# Side-chain replacements in a minibinder for cytochrome c-552

Target, cytochrome c-552 from Deinococci: MRHKGWAYALAILGLGLSFAQTGQALYGQFCASCHQTNGQGLPKTFPPLAGHVQEILAQKDGRTYLMDVVLFGLQGAIQVKGQAYNGVMPAWGPQLKDDQIAAILNYLAQAFGNKPPKGFKPYTAAEVAKERAKKLTPDKVYALRKALKL

Starting binder, 72 residues: DSEIEKEIERAKLASELESKAKEYYKVADKQKKLFKKLTKSGDKKIAREYVKLAMERQRIIREIAELIEQLQ

Predicted structure:
């Protein structure tokens, strides 16, 4: 029985810790259970990231908004590709380091058929740290979303 | 004496690790079952519980990592 307990613990570590280094692996660990491995989401429940991240990043304040959603979460009714969603995106800032959040965001910018806008510069840990210090609420993030032309 | 106390502490940590691993798989199993329901209906209460389980799974992973660090 002791060997089985250690085997379980090692398996969990292999799934979680070994995947925590790259943006793709971090997406798989923290995001894919809701948004799915292909970024399609679930109809009416979890919005797609496929084809949508590029729409966000094309907006003037979209870069900051995308970072804020991951850091602080999002609540409220939004439209994504013509479909309404009114769920809760949890805040992942408390569980993820700044460089991990930057890695996820950089993965999202080019994953799932999204094309980053012309002149897109990778997110950095320093940029995430600066934004984290703002300690926005989900309501403030929702206001940022509504200000975007999506 | 000192070796016995170290062995007792290691056994305690190993037992906690096993308990946490069992908790992880229980949460993961619940999440998988809720996912099947969400693909059919999109019920908001089920979606909220699914999200809570996703966050709980990540908390447990962090706690396991912390326990393993204590073995050093």
């Amino acid at each position: 029985m002791r060997h089985k307990g250690w085997a379980y613990a090692l398996a969990i570590l292999g799934l979680g810790l070994s995947f925590a280094q790259t943006g793709q692996a971090l997406y798989g660990q923290f995001c894919a259970s809701c948004h799915q491995t292909n970024g399609q989401g679930l109809p009416k429940t979890f919005p797609p990231l496929a084809g949508h991240v590029q729409e966000i990043l094309a907006q003037k304040d979209g870069r900051t908004y995308l970072m804020d959603v991951v850091l602080f979460g999002l609540q409220g009714a939004i439209q994504v590709k013509g479909q309404a969603y009114n769920g809760v995106m949890p805040a992942w800032g408390p569980q993820l380091k700044d460089d991990q959040i930057a890695a996820i965001l950089n993965y999202l910018a080019q994953a799932f058929g999204n094309k980053p806008p012309k002149g897109f510069k990778p997110y950095t840990a320093a940029e995430v740290a600066k934004e984290r210090a703002k300690k926005l609420t989900p309501d403030k993030v929702y206001a940022l979303r509504k200000a975007l032309k999506l | 004496d000192s070796e016995i106390e170290k062995e007792i502490e290691r056994a305690k940590l190993a037992s906690e690790l096993e308990s946490k691993a069992k908790e992880y798989y229980k949460v993961a199993d619940k999440q998988k079952k809720l996912f099947k329901k969400l693909t059919k209906s999109g019920d908001k209460k089920i979606a909220r519980e699914y999200v809570k389980l996703a966050m709980e799974r990540q908390r447990i992973i962090r706690e396991i990592a912390e326990l393993i660090e204590q073995l050093q």

The binder's two helices meet a site with two parts. One is the target's hydrophobic N-terminal helix, including W6, Y8 and I12. The other combines helical Q29, F30, S33 and C34 with loop residues L42, F46, P90 and W92.

All structures here are computed, and every outcome reflects a prediction for the interface, not a measured affinity. Each trial makes replacements in the reference, the best design so far. Residues belong to the binder unless marked as the target's.

## Trial 1

With Y25F, Y50V and R59Q, predicted binding is much weaker. Y50 hydrogen-bonds to the backbone of target S33 and rests against target C34 and F46, whereas valine only grazes that cysteine. F25 keeps target I12 but loses target Y8. The loss of the long, polar ring at 50 is a likely cause, though it is not isolated.

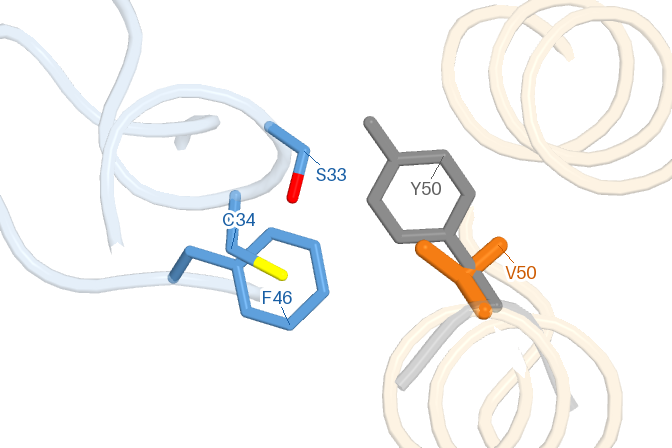
Y50V beside target S33, C34 and F46, with the old side chain gray, the new one orange and target residues blue. Each close-up shows one of several predicted models, with close polar atoms joined by dashes; some don't hold up in repeat predictions, and the text doesn't count them.

## Trial 2

L38A, V51P and M55E come out far behind in the prediction. The variant cannot be placed reliably, so its contacts are unknown. The original residues together cover target F46, P90 and W92. Shrinking one, putting proline into a helix and bringing a charge to a nonpolar patch could each do harm.

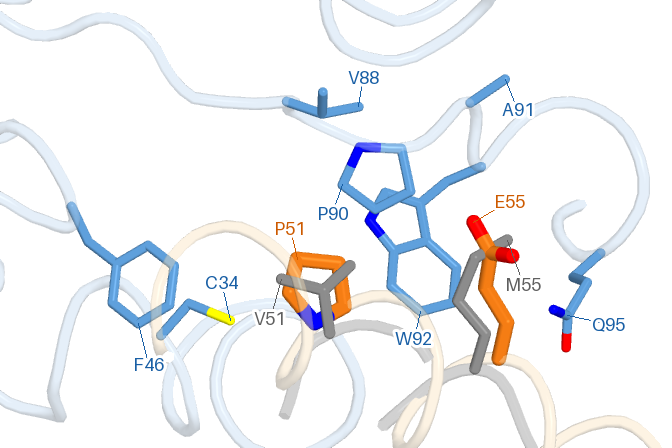
V51P and M55E, laid onto the earlier design's pose, near target F46, P90 and W92.

## Trial 3

The modelled interface deteriorates with L17V, A54N, I64V and A65Q. N54 adds hydrogen bonds to target S33 and the backbone of target F30, where alanine made only light contact. However, V17 trades target W6 for A9, and V64 lets go of target I12 and L13. The new polar contacts apparently do not repay the lost hydrophobic ones.

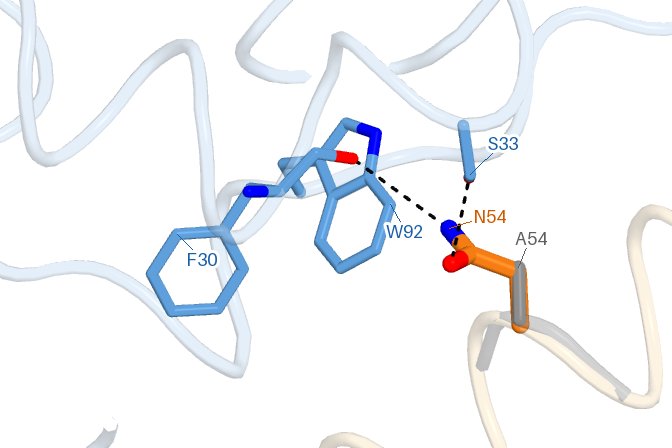
A54N with target F30, S33 and W92.

## Trial 4

Together, F35I, I61M, R62M and I68V are expected to reduce affinity. I35 retains target L42 but no longer reaches target Q36. M62 lies against target Q95 without arginine's hydrogen bond. M61 adds target Q29 and V68 keeps target L13, so the losses at 35 and 62 are the more visible explanations.

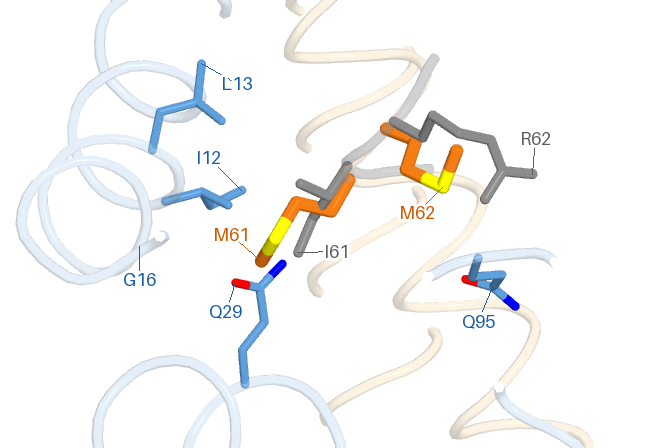
I61M and R62M near target I12, Q29 and Q95.

## Trial 5

I4M, A14F, A54V and Q58G come out ahead in the prediction, and this variant becomes the reference. V54 sits against target S33 and W92, which alanine only brushed. G58 gives up glutamine's hydrogen bonds to target Q29, F14 meets target G5 instead of W6, and M4 makes no lasting contact.

The binder also shifts, and Q31 gains a hydrogen bond to target S33. Removing the side chain at 58 may let valine settle closer, but no single replacement can be credited.

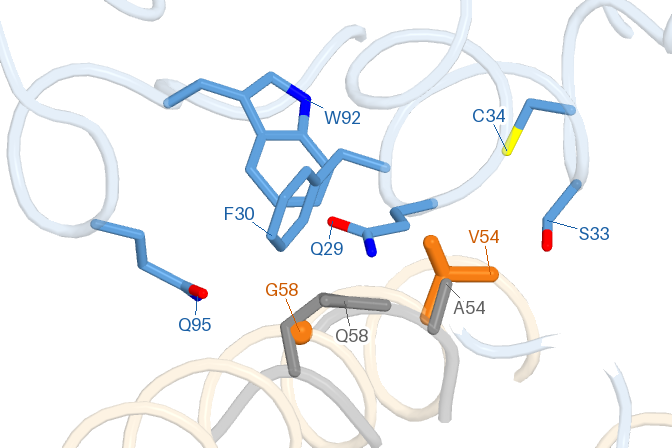
Q58G and A54V with target Q29, F30, S33 and W92.

## Trial 6

E49Q, M55V and I61R leave predicted binding about the same, so the reference stays. R61 leaves target L17 to lie along target Q29 and F30, hydrogen-bonding to the glutamine. V55 keeps target P90 but loses target W92 and a backbone hydrogen bond to target Q95. Position 49 stays clear of the target. The gains and losses may cancel.

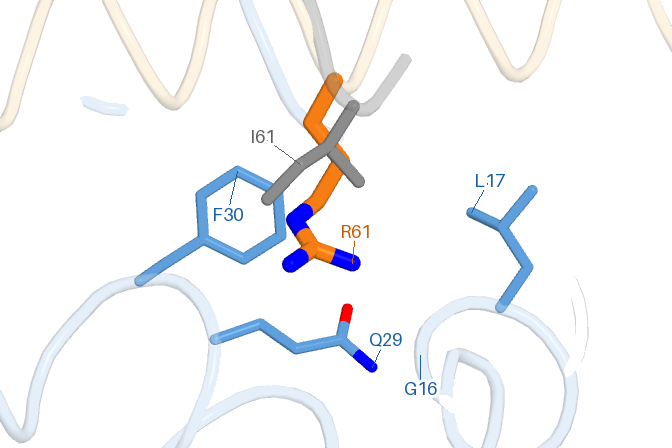
I61R among target L17, Q29 and F30.

## Trial 7

The variant with F35W, V51R, R57Q and I64V is expected to be a much weaker binder. R51 hydrogen-bonds to the backbone of target V88 but abandons target F46 and P90, nonpolar rings well suited to valine. Q57 loses arginine's bond to the backbone of target Q29, and V64 trades target F19 for I12. W35 makes broader contact than phenylalanine, evidently without compensating.

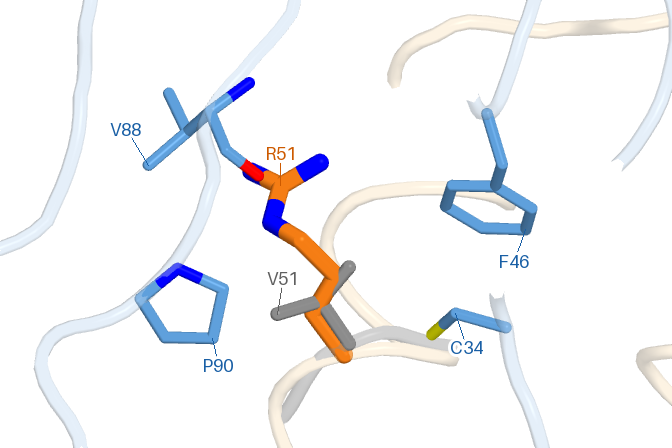
V51R beside target F46, V88 and P90.

## Trial 8

Predicted binding is weaker with K44N, V51A and I61V. N44 preserves the hydrogen bond to the backbone of target N86, and V61 still touches target L17. The clear change is at 51, where alanine loses target F46 and P90 and only skims target V88. A methyl group seems too small for this space.

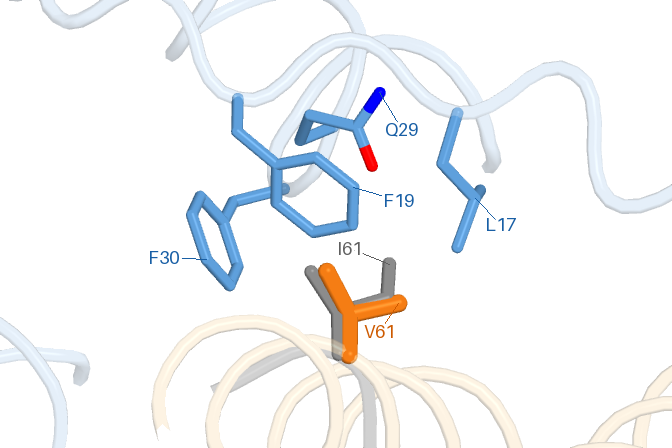
I61V near target L17, F19, Q29 and F30.

## Trial 9

L17F, Y24D, V51I and I68V come out behind in the prediction. I51 keeps valine's partners and adds target V88. Along the target's N-terminal helix, however, F17 loses target A9, D24 loses target L17, and V68 slips off target W6 and F19. The binder shifts as well, so the result may say more about those losses than about isoleucine.

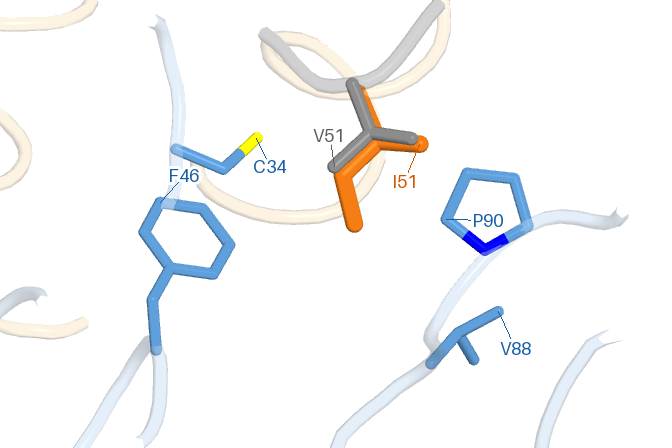
V51I with target F46, V88 and P90.

## Trial 10

With V51P, V54F, I68V and Q72F, the modelled interface deteriorates sharply. No trustworthy arrangement of the complex emerges, so explanations are tentative. Proline again takes the place of the valine against target F46 and P90, and may distort helix 2. Phenylalanine may also be too large for the space V54 occupies between target S33 and W92.

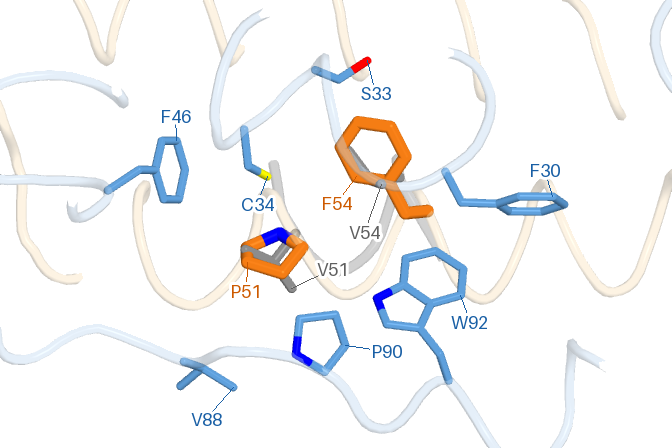
V54F and V51P near target S33, F46, P90 and W92.

## Trial 11

F14Q, R59K and Q72F come out roughly level in the prediction, and none is retained. Q14 loses contact with target G5, and F72 only grazes target W6, which glutamine lay against. K59 preserves the backbone hydrogen bond to target Q95. The contacts made by 14 and 72 seem to matter little, and Q72F is an unlikely cause of the previous trial's decline.

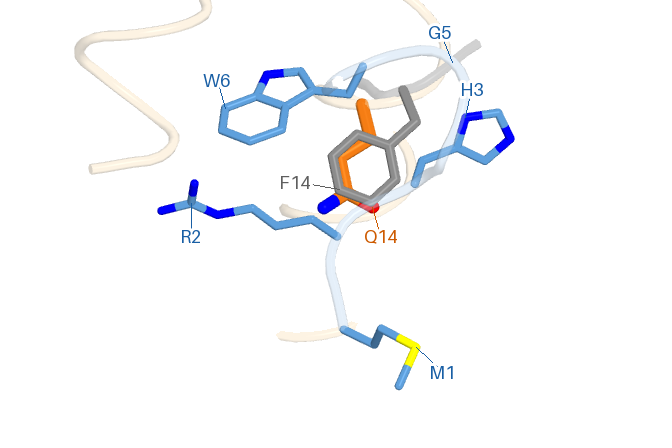
F14Q beside target G5 and W6.

## Trial 12

The modelled interface is essentially unchanged by E18A, Q31Y, Y50H and R62Q, so the reference stands. H50 loses target C34 but, unlike the earlier valine, keeps target F46 and the bond to the backbone of target S33. A ring that donates a hydrogen bond may be what this position needs. Y31 swaps a hydrogen bond to target S33 for packing, while Q62 gains bonds to target Q100 and the backbone of target Q95.

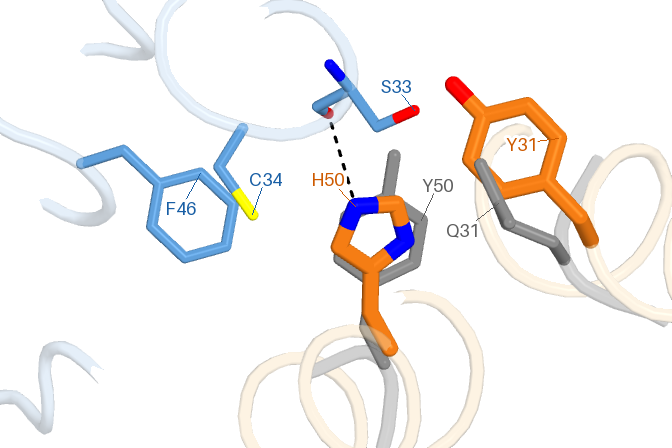
Y50H and Q31Y with target S33, C34 and F46.

## Trial 13

F35L, L38S and Q72R are expected to reduce affinity greatly. L38 covers target L42, T45 and F46, but small, polar serine barely reaches even the threonine. L35 has only a glancing contact with target L42, and R72 loses target W6. Uncovering the hydrophobic loop at 38 is the likeliest cause, consistent with the trial containing L38A.

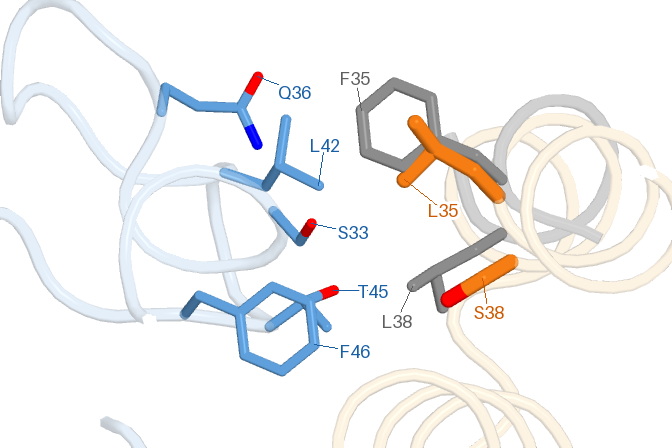
L38S and F35L near target L42, T45 and F46.

## Trial 14

V54L, I64E and Q72M fall far behind in the prediction. E64 loses isoleucine's contact with target F19 and puts a charge beside the target's nonpolar helix, while M72 loses target W6. L54 touches target S33 and W92 just as valine does, so its contacts do not explain the drop. Its extra bulk might still displace neighbours, since Q31 loses its bond to target S33.

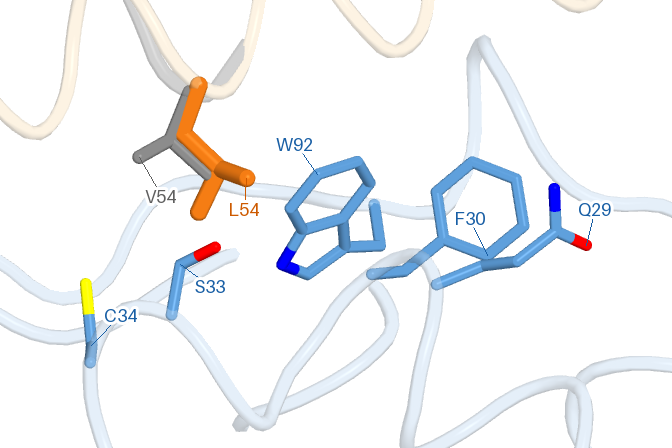
V54L beside target S33, C34 and W92.

## Trial 15

R10I, L38Y and A47L give a design expected to be a weaker binder. Y38 hydrogen-bonds to target T45 but loses target F46, and I10 loses target R2. L47 reaches target T45, F46, G87 and V88, where alanine hardly made contact. Meanwhile V51 loses target F46 and Y50 loses target C34, suggesting that the larger newcomers disturb a good fit.

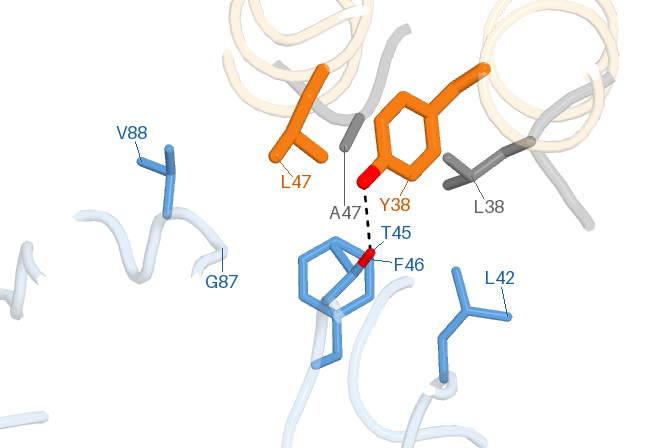
L38Y and A47L along target L42, T45, F46 and V88.

## Trial 16

The modelled interface improves with M55V, I61Y and I68V, and all three enter the reference. Where isoleucine touched target L17, Y61 lies against target F19, Q29 and F30 and hydrogen-bonds to the backbone of target S18. V55 keeps target P90 and W92, V68 keeps target F19 but loses W6, and R62 gains a bond to target Q95.

Both valine replacements appeared earlier in variants with no predicted gain. Tyrosine, bridging two parts of the site, is therefore the likeliest contributor, though it is never tested alone.

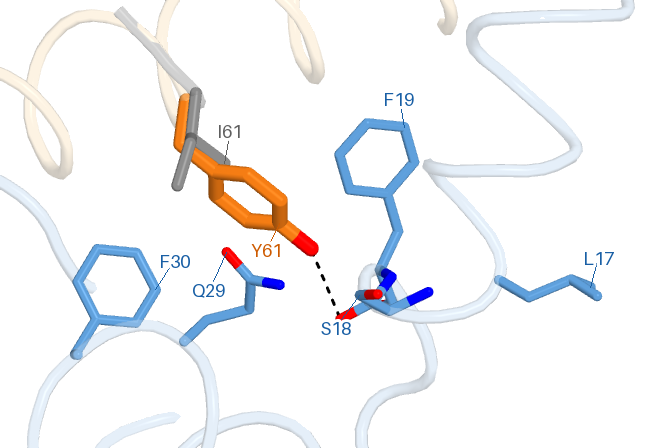
I61Y with target S18, F19, Q29 and F30.

## The final design

The best design overall comes from trial 16. It carries I4M, A14F, A54V, M55V, Q58G, I61Y and I68V, comes out ahead of the start in the prediction, and has a confidently modelled interface.

Final binder: DSEMEKEIERAKLFSELESKAKEYYKVADKQKKLFKKLTKSGDKKIAREYVKLVVERGRIYREIAELVEQLQ

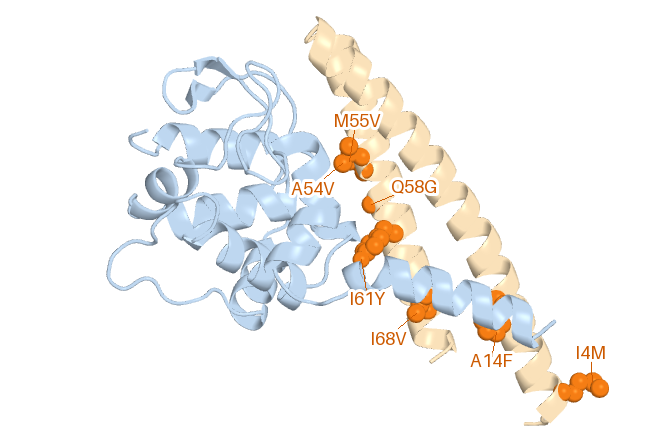
The whole final complex, with the target pale blue, the binder pale orange and side chains that differ from the start as orange spheres.

## What this target wants from a binder

Because replacements come in groups, these preferences are inferences. The predictions favor closely fitted hydrophobic side chains over the target's loops: F35 and L38 against target L42, L38 and V51 against target F46, and V54 and valine or methionine at 55 against target W92. Valine at 54 arrives together with G58 and may depend on it.

They also favor rings that both pack and donate a hydrogen bond: tyrosine or histidine at 50 for target S33 and F46, and tyrosine at 61 for target S18, F19 and F30. Q31, R57 and R62 supply polar contacts to target S33, Q29 and Q95, while I64 covers part of the nonpolar N-terminal helix. Positions 14 and 72 look tolerant.

The predictions argue against proline, arginine or alanine at 51, small residues or tyrosine at 38, valine at 50, side chains larger than valine at 54, and acidic residues at 55 or 64. Above all, they disfavor giving up snug hydrophobic contact for an extra hydrogen bond.